# A nanobody against a bacterial PIN domain protein

The target, a bacterial PIN domain-containing protein: MNVVYDTNVILDVLLQRQPFDIESARIMNFVEAGSIGGYLCATTLTNIHYIVTRTYSVKQSLDGIQRLLRIFDIAPVNRIVLENAAQSKFADFEDAVLYESAKFMDADAIVTRNIRDFKLALLPVYTPRELSMIFAEPGSENE

The starting binder, a nanobody: EVQLVESGGGLVQAGGSLRLSCVASGITYRLVYQAWYRQPPGNERDWVATIFAVFPYYADSVKGRFTVSRDNAKNTLYLQMNSLEPEDTATYYCWDKEYDIWGQGTLVTVSS

A model of the two together, with the target as the first chain:
Amino acid sequence: MNVVYDTNVILDVLLQRQPFDIESARIMNFVEAGSIGGYLCATTLTNIHYIVTRTYSVKQSLDGIQRLLRIFDIAPVNRIVLENAAQSKFADFEDAVLYESAKFMDADAIVTRNIRDFKLALLPVYTPRELSMIFAEPGSENE
Amino acid sequence: EVQLVESGGGLVQAGGSLRLSCVASGITYRLVYQAWYRQPPGNERDWVATIFAVFPYYADSVKGRFTVSRDNAKNTLYLQMNSLEPEDTATYYCWDKEYDIWGQGTLVTVSS
């Protein structure tokens, strides 16, 4: 299953934004473990750099980006994606780009804490909690 | 019952290195927020490093010398300590935020 992660899901972990941070970290663990094929829209990384640099430092931002690139693949932002996003009826252009990038690569779902912002999406949109419930493992395992 | 067990402490000369381990057992889900703290002799417990998901965070006093990491397959948290100084002498504890539990600690002594 290939899932595009919204920028705020990643930022909630990086900036430790309660109460969302723990559940977002859990669904990132599914990507690290290989249970989910995790994708980031290419613009998510530039947004992360901008916001994390202002909160912490350039060094911490770039380290965070390198760690994300080790476990996530990239949903592309090309001319077709941008043209479709600019013609879309999404209220937020960044959300439109993320959706069109997900659609371009035939993603199975988007994960975001703001499902209403994606109500126009024609693919499944989950909250971090909903996605976690799909992939939750029974019992404790030490492997 | 969830338990954290630290190991790898010992006596080391200044400039040396040690690697601490913290093994988690009895957990029902993978741990996502763990930290290292240390308590120097006669002092309060101080934060050293945190790992949250894949992201590490460090106290200023250890940046560039210490590295926190985790092996999810082994449920083991690590602290690699390089360029050790006598001021690093402390009992080191691992902590998990979700269970709010501590290990019993491992003593690190750095001699000059």
């Amino acid at each position: 299953m290939n899932v595009v992660y919204d920028t705020n899901v990643i930022l909630d972990v990086l900036l430790q934004r309660q109460p969302f941070d723990i559940e977002s970290a859990r669904i990132m663990n599914f990507v690290e473990a290989g249970s989910i094929g995790g994708y980031l829209c290419a613009t998510t990384l530039t947004n992360i750099h901008y916001i994390v640099t202002r909160t912490y430092s350039v060094k911490q931002s770039l380290d965070g980006i390198q760690r994300l690139l080790r476990i996530f693949d990239i949903a592309p932002v090309n001319r077709i994606v941008l043209e479709n996003a600019a013609q879309s009826k999404f209220a937020d252009f960044e959300d439109a780009v993320l959706y069109e990038s997900a659609k371009f690569m035939d993603a199975d779902a988007i994960v975001t804490r703001n499902i209403r912002d994606f109500k126009l999406a024609l693919l499944p949109v989950y909250t971090p909690r909903e996605l976690s419930m799909i992939f939750a493992e029974p019992g404790s395992e030490n492997e | 019952e969830v338990q954290l067990v630290e190991s790898g402490g010992g006596l080391v000369q200044a400039g040396g290195s040690l690697r601490l381990s913290c093994v988690a057992s009895g957990i029902t889900y993978r741990l996502v927020y763990q930290a290292w703290y240390r308590q120097p002799p006669g002092n309060e417990r101080d934060w050293v490093a945190t790992i949250f998901a894949v992201f590490p965070y460090y106290a200023d006093s250890v940046k560039g010398r210490f590295t926190v990491s985790r092996d999810n397959a082994k449920n083991t948290l690590y602290l690699q300590m390089n360029s050790l100084e006598p001021e690093d002498t402390a009992t080191y504890y691992c902590w998990d935020k979700e269970y709010d539990i501590w290990g019993q600690g491992t003593l690190v002594t750095v001699s000059s």

The site is mostly helical. It combines nonpolar target residues (V13, L14, I22, A25, M28, L68) with polar and charged ones (Q16, D21, R26, N29, E32, R67). The nanobody's CDR2 loop lies across the nonpolar patch, while CDR1 and CDR3 approach target I22 and R26. Numbering is sequential along each chain, with no antibody scheme.

All structures and binding effects here are computed, not measured, and a model's interface score ranks the designs. Each variant carries swaps in the binder and is compared with the parent, the best design so far.

## I27F + F55Y

With I27F + F55Y, the nanobody is far less likely to bind, by the model. Binder I27 in CDR1 has no steady contact, whereas F55 in CDR2 sits among target V13, L14, M28, G64, R67 and L68. Tyrosine may push a hydroxyl into this largely nonpolar pocket, but the variant cannot be placed reliably, so its contacts are unknown.

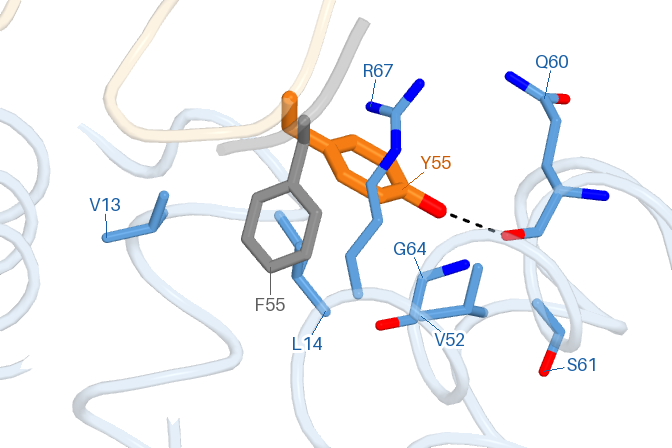
F55Y near target V13, L14, G64 and R67, with the old side chain gray, the new one orange and target residues blue. Dashes in these pictures mark polar contacts in a single prediction; the discussion ignores those that don't recur across predictions.

## I27F + E98G

I27F + E98G also ranks far worse than the parent, and its placement is uncertain. Binder E98 in CDR3 normally rests against target I22 and forms a salt bridge with target R26. Glycine has no side chain to do either, although I27F, common to both variants so far, could share the blame.

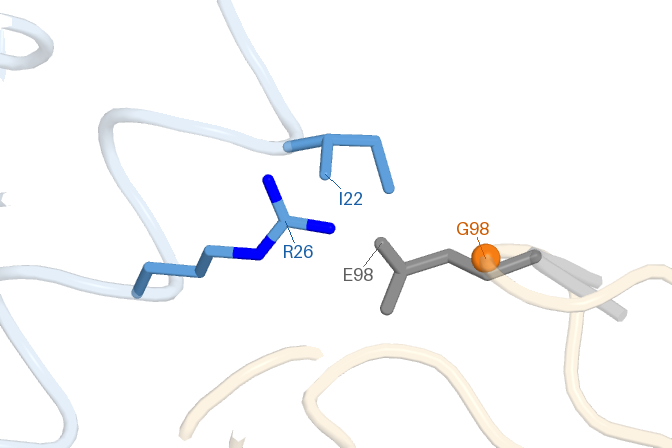
E98G beside target I22 and R26.

## Y29M + F55H

Y29M + F55H is predicted to be very harmful. Binder Y29 in CDR1 only grazes target R26, which draws suspicion to position 55, where histidine offers the pocket a smaller, more polar ring. No dependable structure is available to check this, and the starting design remains the parent.

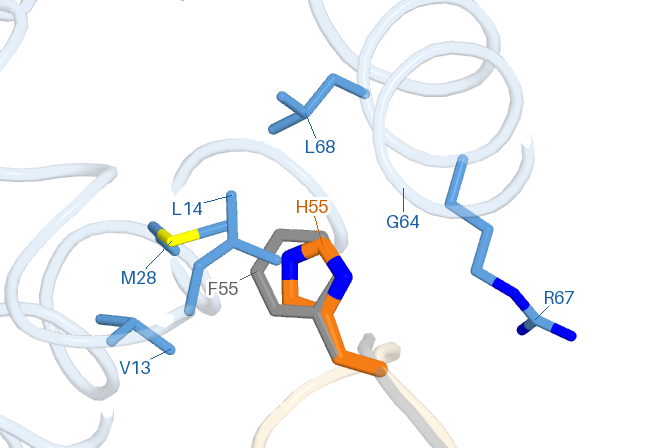
F55H, with the variant laid onto the earlier design's pose, among target V13, L14, M28, G64, R67 and L68.

## F52L + Y57F

The CDR2 pair F52L + Y57F is superior by the score. Binder L52 keeps target V13 and A25 but gives up the old ring's contacts with Q16, D21 and I22. Binder F57 trades tyrosine's hydrogen bond to the backbone of target L14 for packing against L14 and Q16.

Nearby, binder V32 shifts from target I22 toward N29, binder K97 reaches target I22, and binder Y33 loses its hydrogen bond to target Q16. A closer nonpolar fit may outweigh the lost hydrogen bonds. Both swaps pass into the new parent.

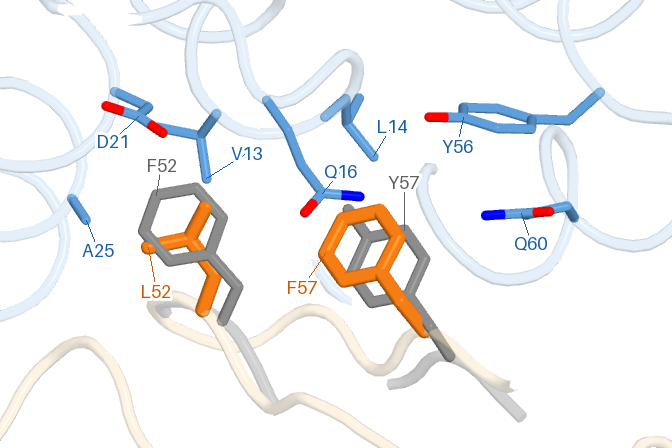
F52L and Y57F with target V13, L14, Q16, D21 and A25.

## F55M + K97P

F55M + K97P is far inferior by the score. Binder M55 still reaches target V13, L14, G64 and R67, but misses M28 and L68, suggesting that a flexible chain fills the pocket less fully than a ring. In CDR3, proline gives up binder K97's contact with target I22.

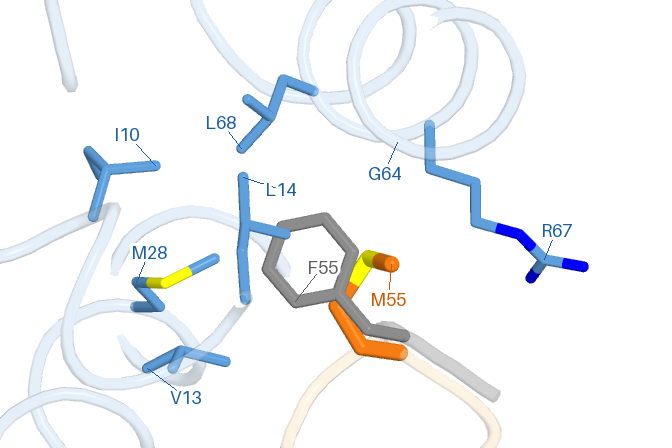
F55M among target V13, L14, M28, G64, R67 and L68.

## F57G + E98K

The model rates F57G + E98K far less likely to bind and finds no trustworthy arrangement for it. Glycine removes the binder ring that covers target L14 and Q16. Lysine reverses the charge that pairs with target R26, plausibly turning attraction into repulsion.

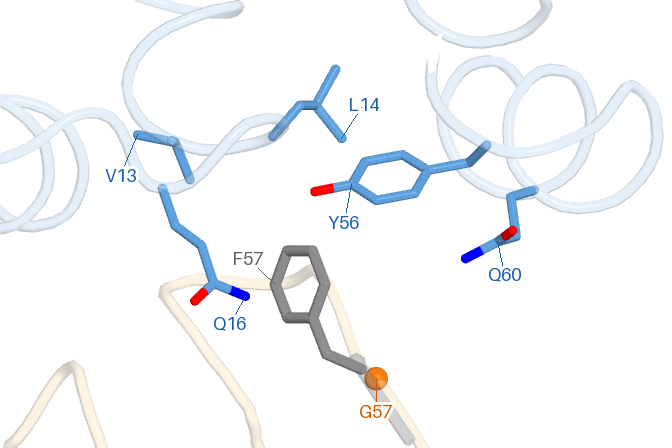
F57G near target V13, L14 and Q16.

## V32P + V54I

V32P + V54I is predicted to be helpful. Binder I54 in CDR2 retains valine's contacts with target E32 and I71 and the backbone hydrogen bond to R67. Longer by one carbon, it also packs against target M28, R67 and L68, apparently filling spare room.

In CDR1, binder P32 stays on target A25 and R26 but leaves N29. Binder R30 now packs against and hydrogen-bonds to that asparagine, and forms a salt bridge with target E32. Proline may help by stiffening the loop, though the swaps cannot be judged separately. This variant becomes the parent.

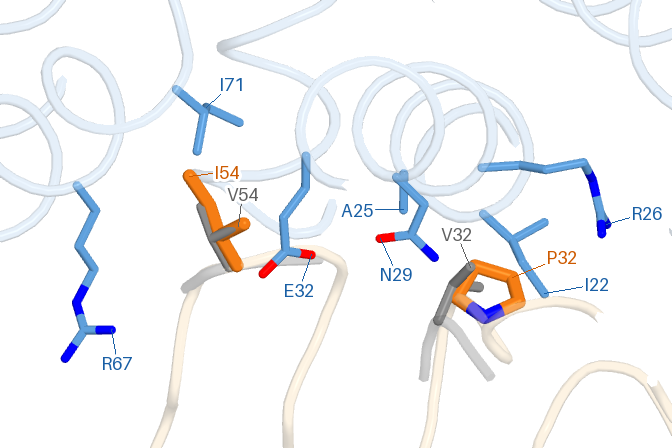
V54I and V32P with target A25, R26, N29, E32, R67 and I71.

## Y29R + A53L

Y29R + A53L ranks far worse. Binder Y29, which in the parent touches G139 near the target's C-terminus, becomes a positive charge close to the positive target R26. In CDR2, binder L53 contacts target M28 and N29, where alanine contacts A25 and M28.

Binder P32 comes away from target A25 and R26, and binder R30 loses its backbone hydrogen bond to target N29. Repulsion or crowding may displace CDR1, and a new salt bridge from binder K97 to target D21 does not compensate.

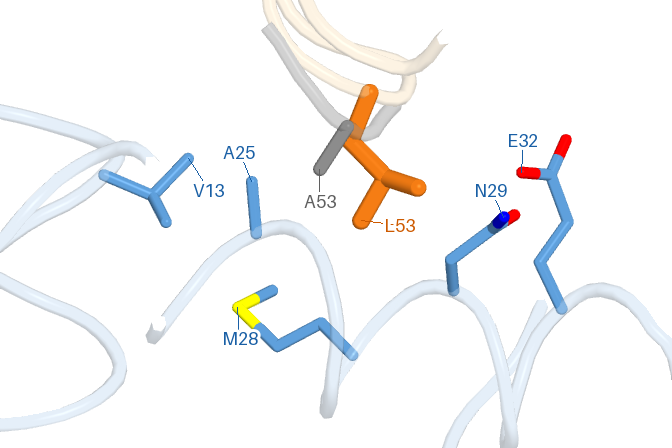
A53L near target A25, M28 and N29.

## Y29E + R30P + Q34L

The CDR1 trio Y29E + R30P + Q34L makes the nanobody more likely to bind, by the model. Binder E29 packs against target R26 and F30 and forms a salt bridge with R26, a charge match that may explain the gain. Binder P30 keeps the backbone hydrogen bond to target N29 but gives up arginine's packing and its salt bridge with target E32. Binder position 34 has no steady contact before or after.

Elsewhere, binder framework residue R70 hydrogen-bonds to target N29 and binder K97 pairs with target D21, although binder E98 now lies near the like-charged target E23. All three swaps are carried forward.

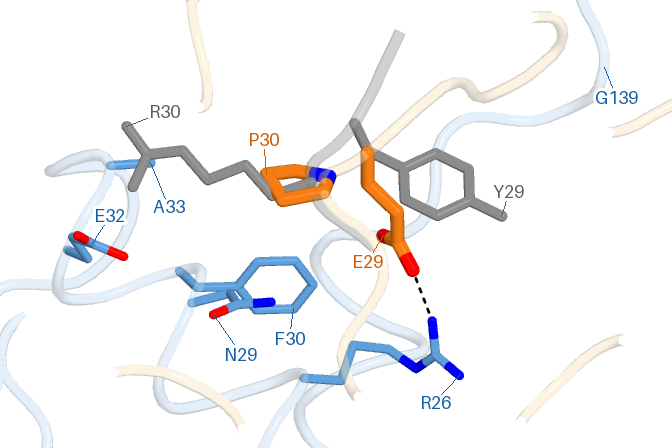
R30P and Y29E with target R26, N29, F30 and E32.

## F55L + F57H

By the score, F55L + F57H is far inferior to the new parent. Binder L55 holds target V13, L14 and R67 but loses M28, G64 and L68, and binder I54 also slips off target M28. Binder H57 exchanges packing on target L14 for a hydrogen bond to its backbone, while binder Y33 regains its bond to target Q16. These polar gains seem a poor trade for an underfilled pocket.

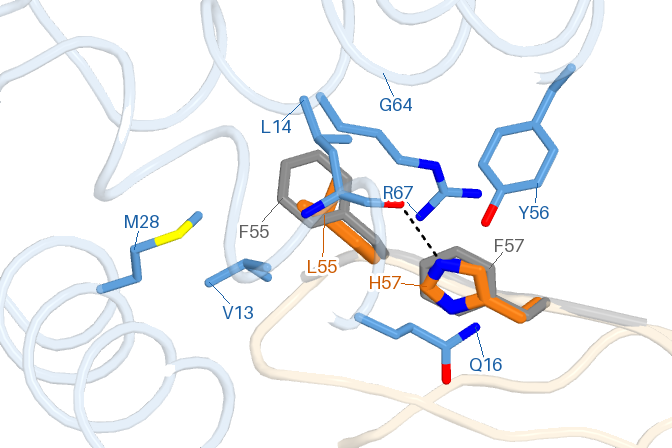
F55L and F57H with target V13, L14, Q16, M28, G64 and R67.

## P32Y + L52H

P32Y + L52H is predicted to do serious harm. Binder Y32 keeps proline's packing on target I22, A25 and R26, adding N29 and a hydrogen bond to R26. Yet binder E29 stops packing on target R26, and binder P30 loses its bond to target N29, as though the bulky ring unsettles the loop. The more polar binder H52 keeps target V13 but exchanges Q16 and A25 for D21.

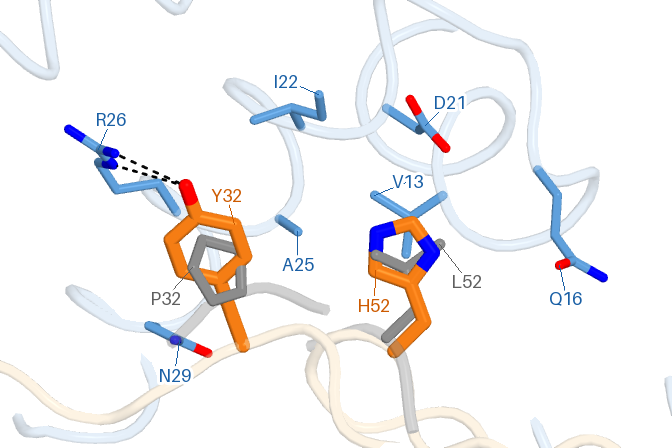
P32Y and L52H with target V13, D21, I22, A25, R26 and N29.

## E29T + L52F + F55W

E29T + L52F + F55W ranks much worse. Binder T29 touches target F30 but cannot keep the salt bridge with R26. Binder F52 regains target D21 and I22, and binder W55 adds target I10 to phenylalanine's contacts.

The larger rings may crowd their neighbors: binder F57 leaves target L14, binder P32 leaves target I22, and binder P30 loses its bond to target N29. A side chain that touches more does not necessarily improve the whole interface.

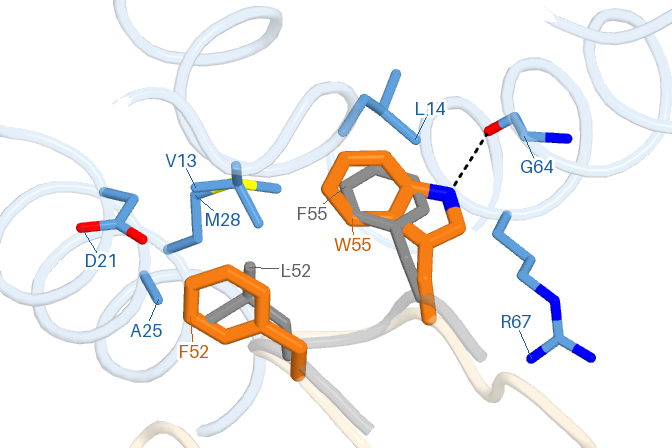
F55W and L52F with target V13, L14, D21, A25, M28 and R67.

## A53V + P56Y + E98A

With A53V + P56Y + E98A, binding is much less likely, by the model. Binder A98 merely brushes target I22 and R26, losing the salt bridge along with the unfavorable approach to target E23. Binder Y56 packs on target R67, just as proline does. Binder V53 adds target N29, but binder L52 loses target Q16 and A25, hinting again that extra bulk at 53 disturbs nearby packing.

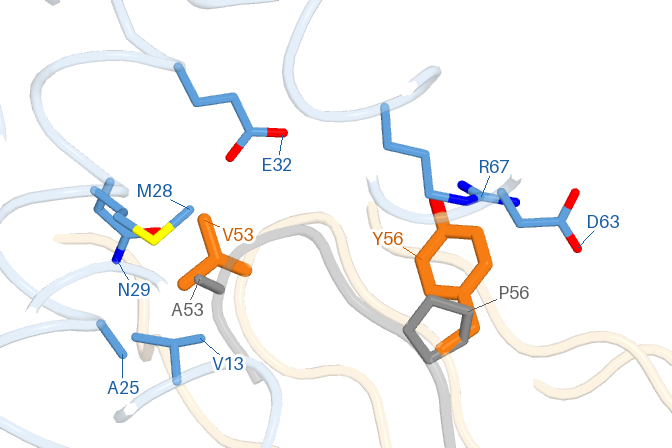
A53V and P56Y with target A25, M28, N29 and R67.

## P30G + L31Y

P30G + L31Y is inferior by the score. Binder G30 only skims target N29, without the backbone hydrogen bond, and binder P32 leaves target R26. Binder position 31 hardly reaches target N29 as either leucine or tyrosine. Glycine's flexibility may loosen the shape of CDR1.

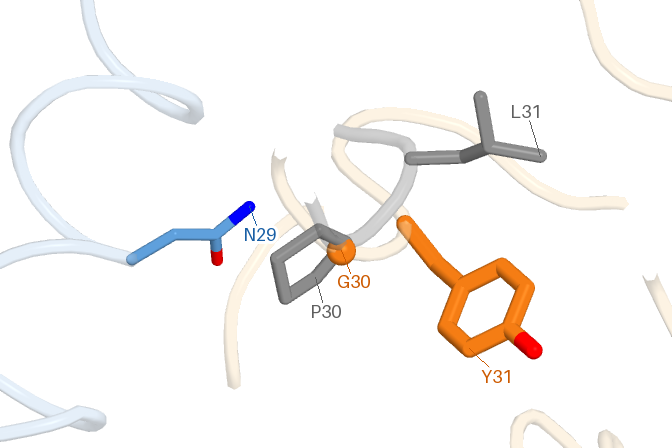
P30G and L31Y beside target N29.

## L52M + K97N

L52M + K97N is predicted to be harmful. Binder M52 keeps target V13 and A25 while exchanging Q16 for D21. The shorter, neutral binder N97 loses the salt bridge with target D21 and scarcely touches I22, which is perhaps the greater cost. Binder R70 also loses its hydrogen bond to target N29.

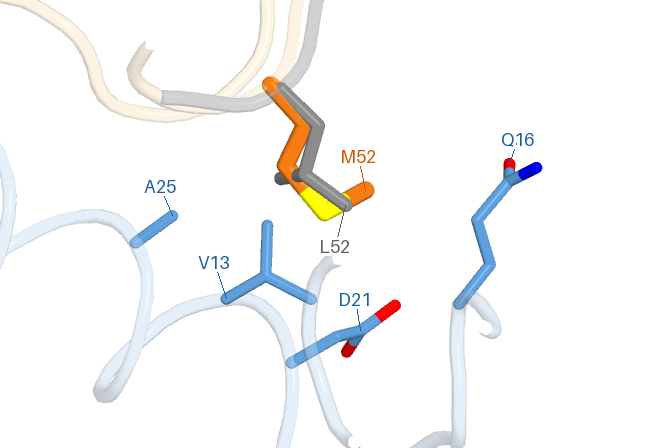
L52M among target V13, Q16, D21 and A25.

## P32N + F57I

P32N + F57I ranks far below the parent. Binder N32 gains a hydrogen bond to target N29 but leaves I22. Binder P30 loses its own bond to target N29, and binder E29 no longer packs on target R26. Binder I57 keeps target Q16 but misses L14, so nonpolar character alone may not replace the flat ring.

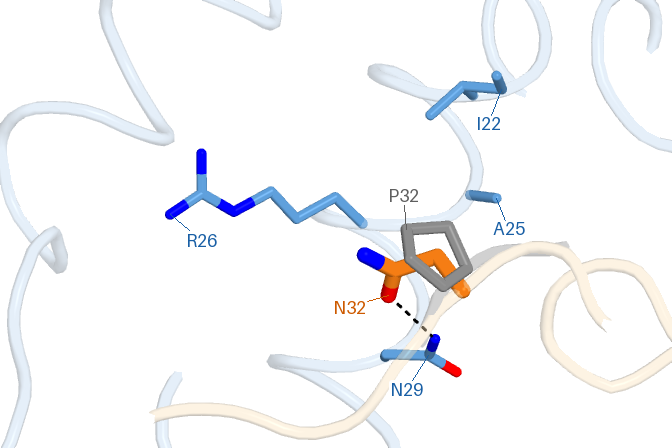
P32N near target I22, A25, R26 and N29.

## What the target wants

The best design overall carries Y29E + R30P + V32P + Q34L + F52L + V54I + Y57F. It ranks far better than the start, and its interface is predicted with confidence.

Its sequence: EVQLVESGGGLVQAGGSLRLSCVASGITEPLPYLAWYRQPPGNERDWVATILAIFPFYADSVKGRFTVSRDNAKNTLYLQMNSLEPEDTATYYCWDKEYDIWGQGTLVTVSS

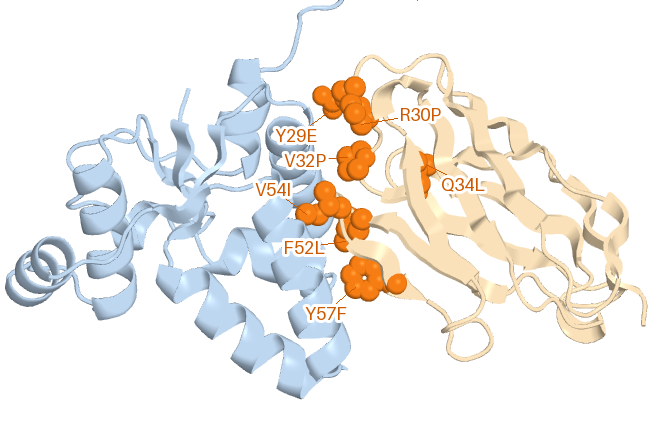
The final complex, with the target pale blue, the binder pale orange and side chains that differ from the start as orange spheres.

Because swaps always come in groups, each positional preference is an inference. The predictions favor a closely fitted nonpolar CDR2. Binder F55 fills the pocket around target V13, L14, M28 and L68, and every variant replacing it ranks far worse. Beside it, binder I54 extends toward target I71, L52 and the small A53 cover target A25, and the F57 ring lies on target L14 and Q16.

Around this core, the model favors complementary charges: acidic binder residues at 29 and 98 facing target R26, and a lysine at 97 facing target D21. Prolines at binder 30 and 32 appear to hold CDR1 against target A25, R26 and N29, while binder framework residues R70 and N72 hydrogen-bond to target N29 and E32.

The predictions argue against positive charge near target R26, extra bulk at binder 32, 52 or 53, glycine at contact positions, and hydrogen bonds gained at the expense of nonpolar packing.